Target, the plasmid stabilization protein from Bacteria: MNIRLLEPAQTELDGAIEWYASQAPGLGQAFLLETLKTLKLISQFPNAWHPLSPTLRRCRLNRFPYSIIYSADESDLLVIAVAHQHRKPQYWKNRVQAR
Starting binder, a nanobody (VHH): QVQLQESGGGLVQAGGSLRLSCAASGNISNIYLMGWYRQAPGKERELVASIFRSGTPVYADSVKGRFTISRDNAKNTVYLQMNSLKPEDTAVYYCAALKGFTADEPISIDDLGWYWGQGTQVTVSS

A model of the two together, with the target as the first chain:
Amino acid sequence: MNIRLLEPAQTELDGAIEWYASQAPGLGQAFLLETLKTLKLISQFPNAWHPLSPTLRRCRLNRFPYSIIYSADESDLLVIAVAHQHRKPQYWKNRVQAR
Amino acid sequence: QVQLQESGGGLVQAGGSLRLSCAASGNISNIYLMGWYRQAPGKERELVASIFRSGTPVYADSVKGRFTISRDNAKNTVYLQMNSLKPEDTAVYYCAALKGFTADEPISIDDLGWYWGQGTQVTVSS
């Protein structure tokens, strides 16, 4: 399974890593590692997580107040958002309106 | 499948300097973080310094102000400049790279994670 992010999701990932890195040594790295573990779980069980629409799902990180918003098929995993739990619900919805 | 080649270790007197290099080769896409860890006999491997793809460095408190990490993206190489070396810095120093995910290029799930060099000995004599 191949993994890719939308650019806004990349910005969110980078921003979260920078924020946690500023809080304590190694915490930014811990956040990144937790996102990798979460994506491995998604790749193993892509349909096991909370549905948001026919094509989108949400999987929470175990140790951080963030969720991975994603779309997956048999070969590809697209990360739509790396979403803090306190963001407005579905603030990412316009990211998936294809042209 | 990324390979990490370390160089620059050796024996140096206290107060001296060394510069470690780590060149990444093979499939170097999606490297999100590179850095240096060290392990002294009888101790656990510990972070020395790391640098994110953004250029943000992180240092262990014990080396802050004495060590500097830098990255040459054109050569896919990171450097650790070690100044004012102390006998307590004596350890095997390992280069590490963490492959993550980016918007620029897709990555296989099986390629995510840590990659390690073979280690280079740094010995600081008093």

The nanobody sits on a mostly greasy groove of the target. Leucines L13, L32, L33, L36 and L39 line it, with strand residues I3 and L5 alongside. Around the rim are polar and charged residues: R4, E7, Q10, D14, E18, Q29 and K40. Most of the binder's grip comes from CDR3. In the starting model its L98 and F101 reach the leucines, I107 and I109 make backbone H-bonds to the target's I3 and M1, and W114 covers Q29 and L33. From CDR1, Y32 H-bonds to the target's Q10 and D14. From CDR2, S54 and T56 H-bond to E18. Residues are numbered sequentially along each chain, so these are not standard antibody numbers.

All the structures and binding effects below are computed estimates, and only experiments could confirm them. Every design changes two residues at once, so the credit or blame is shared within each pair.

L98F + T102D heavily underperforms the starting binder in silico, so the start remains the current lead. Binder L98 touches target L32, L33 and L36, and F98 loses L33. T102 only grazes R4, L5 and Q10, and D102 holds nothing steadily. The larger, stiffer ring probably suits this pocket less well than leucine.

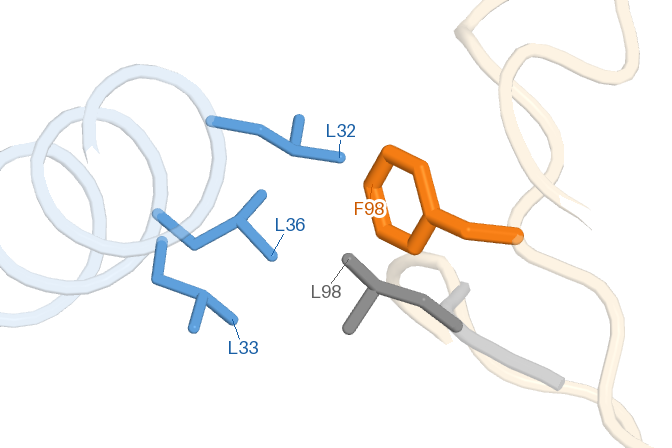
L98F, with the old side chain in gray, the new one in orange and target residues L32, L33 and L36 in blue. Each close-up shows one of several predicted models, with close polar atoms joined by dashes; some don't hold up in repeat predictions, and the text doesn't count them.

S54D + L98F is predicted to weaken binding, and the lead doesn't change. Binder S54 H-bonds to target E18, while D54 loses that bond and merely grazes A21. F98 again gives up L33. New H-bonds from S50 to Q29 and D104 to L5 don't make up for it. Placing an acid near acidic E18 likely causes repulsion.

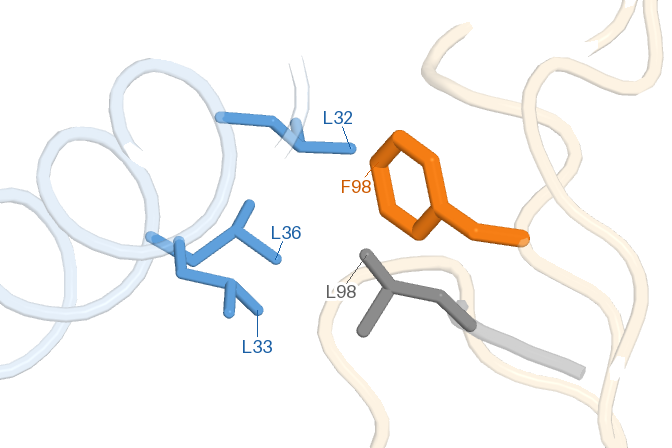
L98F as modelled alongside S54D, near target residues L32, L33 and L36.

With I107L + I109V, predicted affinity falls, and the start is still the lead. Both binder residues keep their backbone H-bonds, 107 to target I3 and 109 to M1, and V109 still lies against I3, K40 and S43. The one listed loss is A103's contact with L5, so the contacts hardly explain the result.

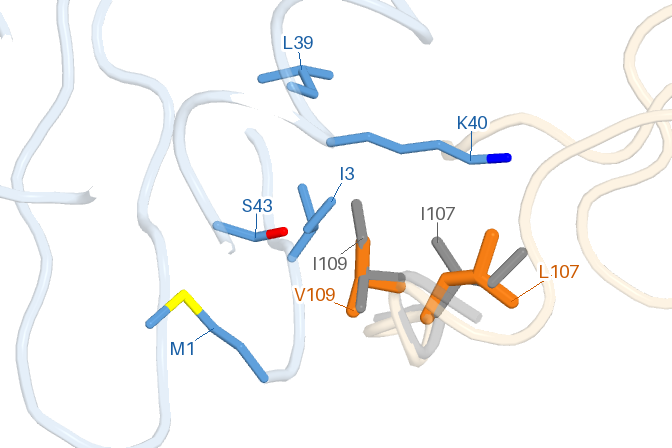
I107L and I109V beside target residues M1, I3, L39, K40 and S43.

T56I + S108P is predicted to improve binding, and both edits carry forward into a new lead. Binder T56 H-bonds to target E18, whereas I56 drops that bond and rests on A21. Position 108 grazes M1 and N2 either way. S50 gains an H-bond to Q29, and D104 gains a backbone one to L5, while W114 loses Q29. A greasy side chain plausibly suits the small, nonpolar A21.

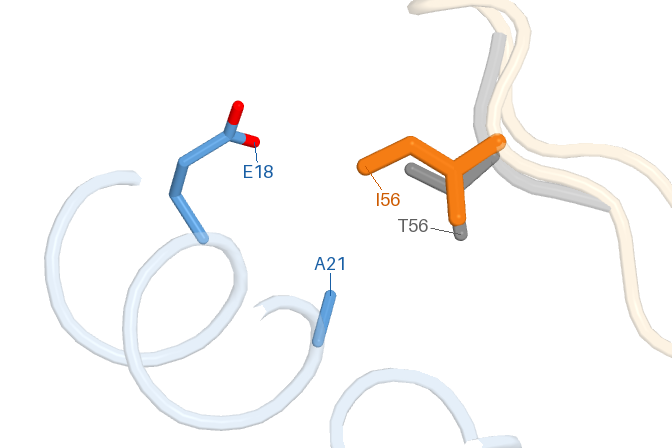
T56I near target residues E18 and A21, with the old binder laid onto the new pose.

L98Y + I109T is predicted to weaken binding sharply, so the current lead stays. Y98 keeps target L32 and L36 but loses L33. T109 keeps its backbone H-bond to M1 and adds one from its side chain to M1's backbone, yet loses K40. Elsewhere, binder Y32 loses its H-bonds to Q10 and D14. Tyrosine's polar hydroxyl is probably a poor match for a leucine pocket.

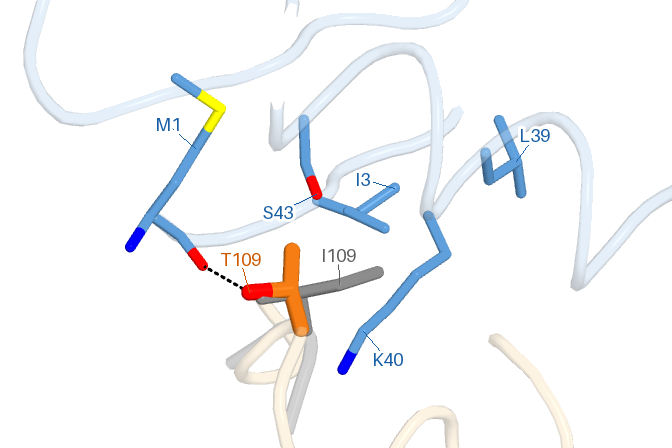
I109T beside target residues M1, I3, L39, K40 and S43.

P108A + L112G strongly diminishes predicted binding, and neither edit is kept. In the lead, P108 grazes target M1 and N2, and the backbone of L112 H-bonds to K40. The variant's binding pose is too uncertain to say what replaces those contacts. One likely factor is flexibility, since alanine is less rigid than proline and glycine is looser still.

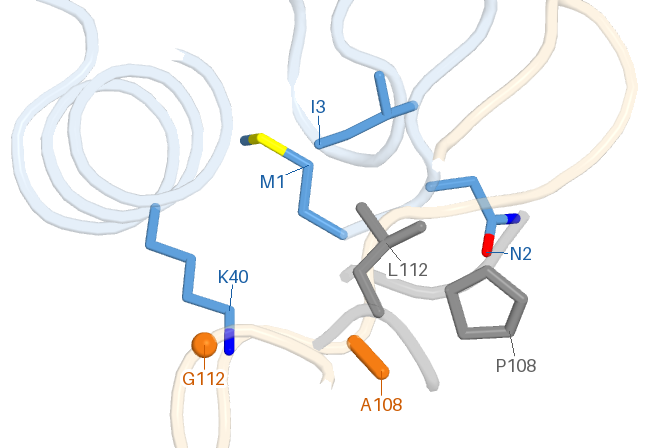
P108A and L112G near target residues M1, N2, I3 and K40, with the variant laid onto the earlier design's pose.

I107L + W114M underperforms by a wide margin in silico, which leaves the lead in place. L107 keeps the backbone H-bond to target I3, and M114 still covers L33 as the tryptophan does. The listed contacts therefore don't explain the drop.

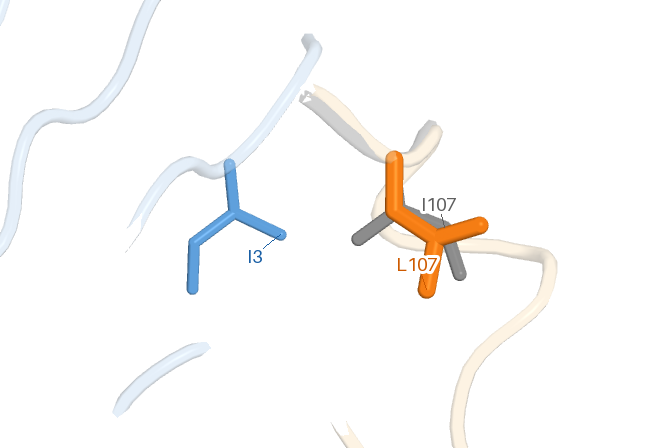
I107L beside target residue I3.

L98V + I109A outperforms the current lead in silico and replaces it, with both edits carried forward. V98 keeps only target L32 of the three leucines that L98 touches. A109 holds its backbone H-bond to M1 and its contact with I3, but releases K40 and S43. Nearby, binder I107 now rests on I3 and L112 on K40, while P106 loses R4. The smaller side chains may let their neighbors settle closer.

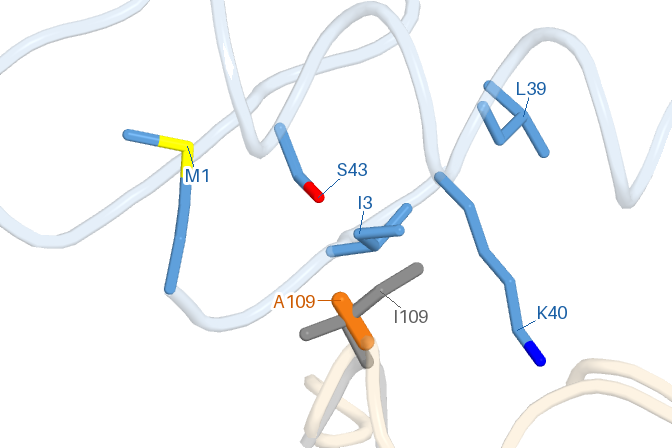
I109A beside target residues M1, I3, L39, K40 and S43.

For L112T + G113S, predicted affinity falls steeply, and the lead holds. Binder L112 lies against target I3 and K40 and H-bonds to K40 through its backbone. T112 only grazes I3, L36 and K40, and that H-bond is gone. S113 loses G113's faint touch on L36. Threonine is shorter and more polar, so it likely buries less greasy surface here.

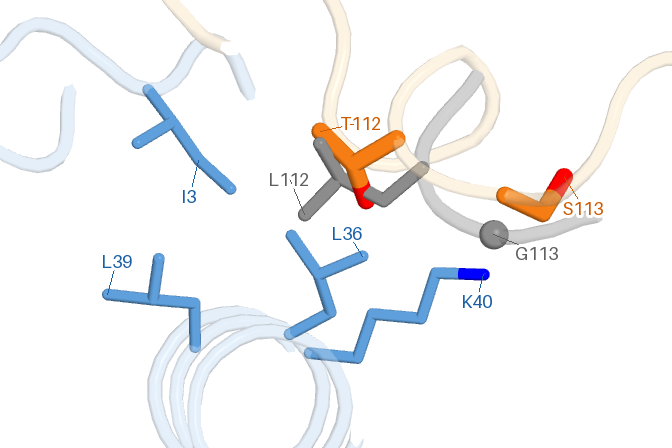
L112T and G113S near target residues I3, L36, L39 and K40.

A103N + G113L is predicted to impair binding badly, so nothing changes in the lead. N103 keeps target E7 but loses Q10, and L113 gains contact with K40. The cost appears nearby: D104 loses its backbone H-bond to L5, L112 loses its own to K40, and I107 leaves I3. Extra bulk at two small positions may be pushing the loop out of place.

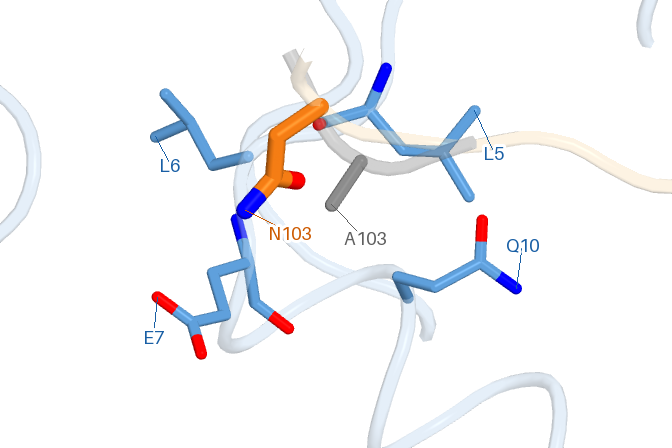
A103N near target residues L5, L6, E7 and Q10.

G100F + F101P is predicted to boost binding, and both edits join the lead. G100 has no steady contact, but F100 reaches target L13, L32, T35, L36 and L39. That takes over much of the work of F101, while P101 covers I3, L5 and L39. A103 also gains a backbone H-bond to Q10. In exchange, Y32 loses its H-bond to Q10, and V98 lets go of L32. A large aromatic side chain at 100 seems well matched to this leucine-rich groove.

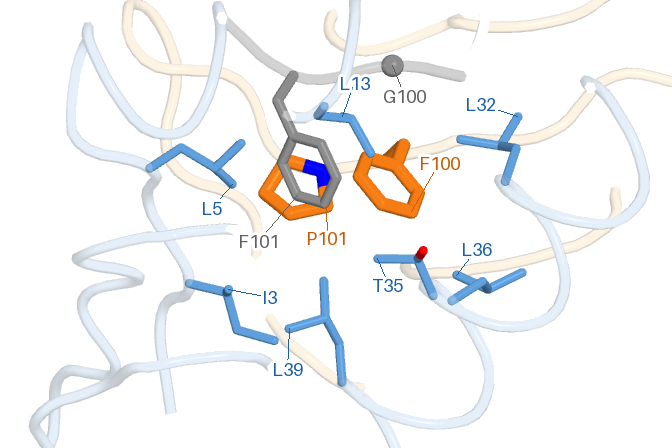
G100F and F101P among target residues I3, L5, L13, L32, T35, L36 and L39.

L33F + K99R is predicted to diminish binding, and the lead is unchanged. F33 rests on target Q29 and L32 just as L33 does, and residue 99 grazes L36 with either side chain. Nothing in the contacts accounts for the loss.

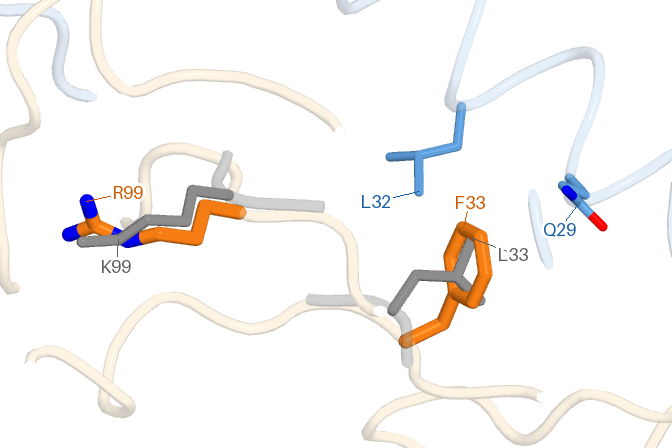
L33F and K99R near target residues Q29 and L32.

K99N + L112A underperforms in silico, so both edits are dropped. A112 loses L112's contacts with target I3, L36 and K40, though its backbone H-bonds to K40. N99 no longer grazes L36. Binder F52 also loses L32, P101 loses L39, and A103 loses Q10. Alanine is probably too small to cover the greasy surface that leucine does.

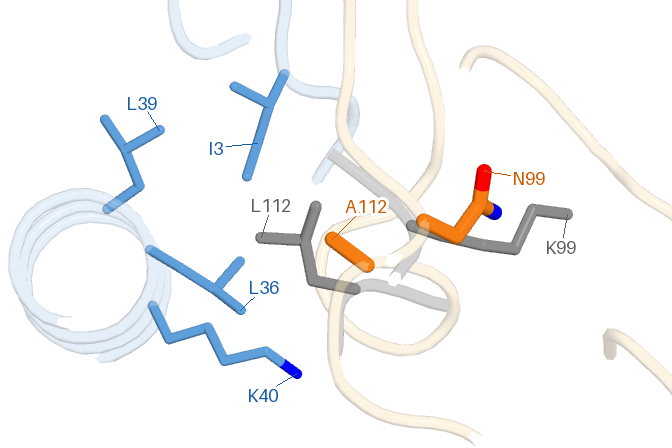
K99N and L112A near target residues I3, L36, L39 and K40.

R53Y + I107Q is predicted to weaken binding severely, and the lead stays put. R53 grazes target Q10 and D14, while Y53 grazes I17 and E18. Q107 keeps the backbone H-bond to I3. Further away, Y37 loses its H-bond to Q29, and I56 shifts from E18 to P25. Losing a positive charge close to acidic D14 is one plausible cost.

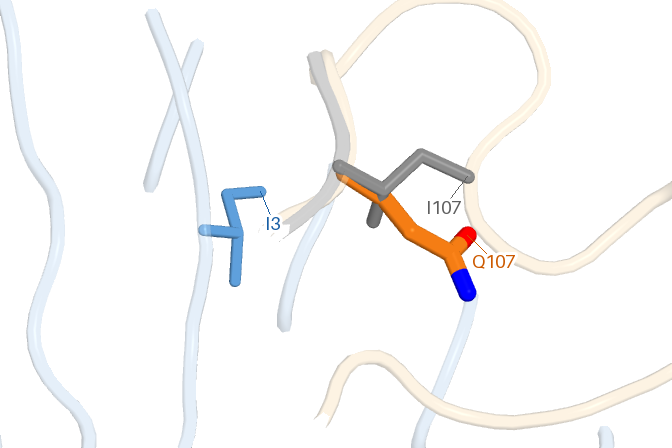
I107Q beside target residue I3.

A109N + L112E sends predicted affinity down sharply, leaving the lead as it is. A109 normally lies against target I3 and H-bonds to M1 through its backbone, and L112 covers I3, L36 and K40. The variant's pose is too uncertain to read contacts from. Polar N109 and charged E112 are likely poor company for I3 and L36.

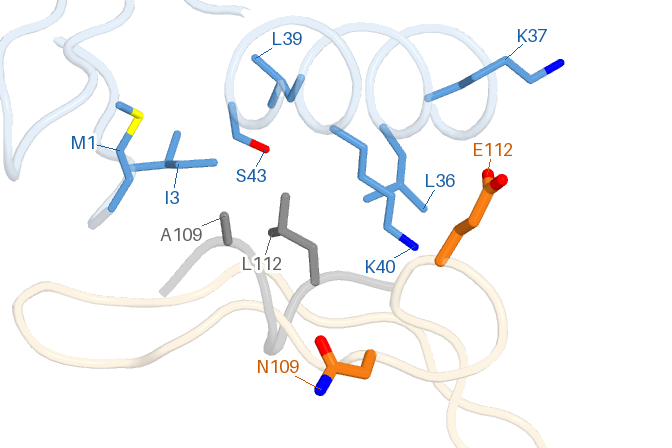
A109N and L112E near target residues M1, I3, L36, K37, L39, K40 and S43, with the variant laid onto the earlier design's pose.

Y32F + G113S is predicted to impair binding, and the lead keeps its place. F32 still rests on target I17 and L32 but lacks the H-bond that Y32 makes to D14. S113 keeps a faint touch on L36 and loses the one on K40. The missing hydroxyl, which leaves D14 without that partner, is a reasonable suspect.

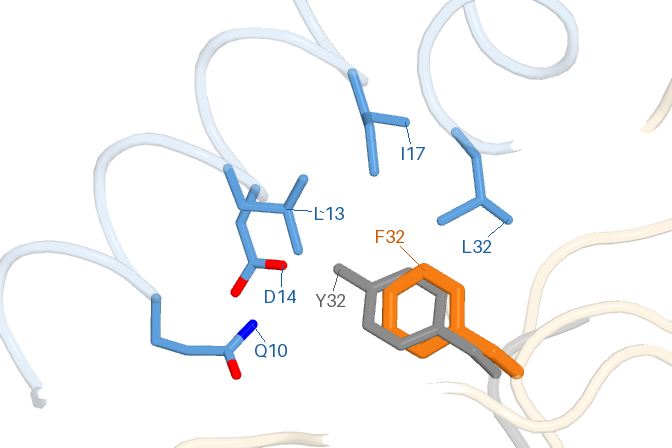
Y32F near target residues Q10, L13, D14, I17 and L32.

The best design overall therefore carries T56I + S108P + L98V + I109A + G100F + F101P, and is predicted to bind far better than the starting nanobody: QVQLQESGGGLVQAGGSLRLSCAASGNISNIYLMGWYRQAPGKERELVASIFRSGIPVYADSVKGRFTISRDNAKNTVYLQMNSLKPEDTAVYYCAAVKFPTADEPIPADDLGWYWGQGTQVTVSS

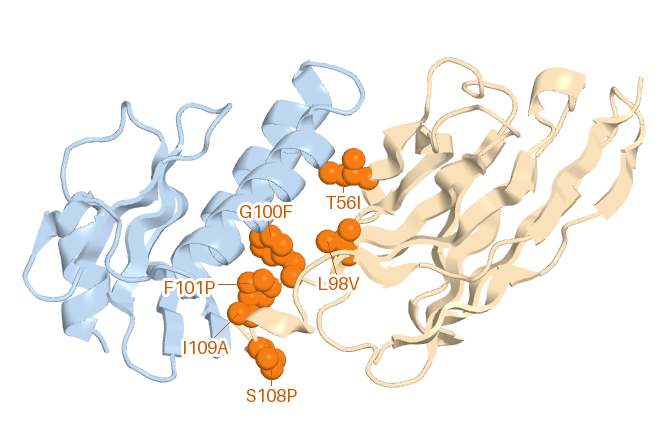
The whole final complex, with the target in pale blue, the binder in pale orange and the side chains that differ from the start as orange spheres.

So what does this target want from a binder? Above all, the predictions favor filling the leucine groove from CDR3, with a large aromatic at 100 and a compact proline at 101, though those two were only tried together. At 98, both aromatics came with losses and valine with a gain, so small and greasy looks safer there.

Along the target's edge strand, keep the backbone H-bonds from 107 to I3 and from 109 to M1. Isoleucine is the best choice seen at 107. At 109, alanine came with a gain, while valine, threonine and asparagine came with losses. Leucine at 112 has the broadest support: glycine, threonine, alanine and glutamate all came with losses, each beside a different partner edit. Glycine at 113 and alanine at 103 also look worth keeping small.

On the rim, the predictions favor tyrosine at 32, which can H-bond to D14, and a greasy side chain at 56. Avoid adding acids near E18. D104 already sits close to E7, which has the same charge, so that spot may have room for improvement, but no edit here tests it.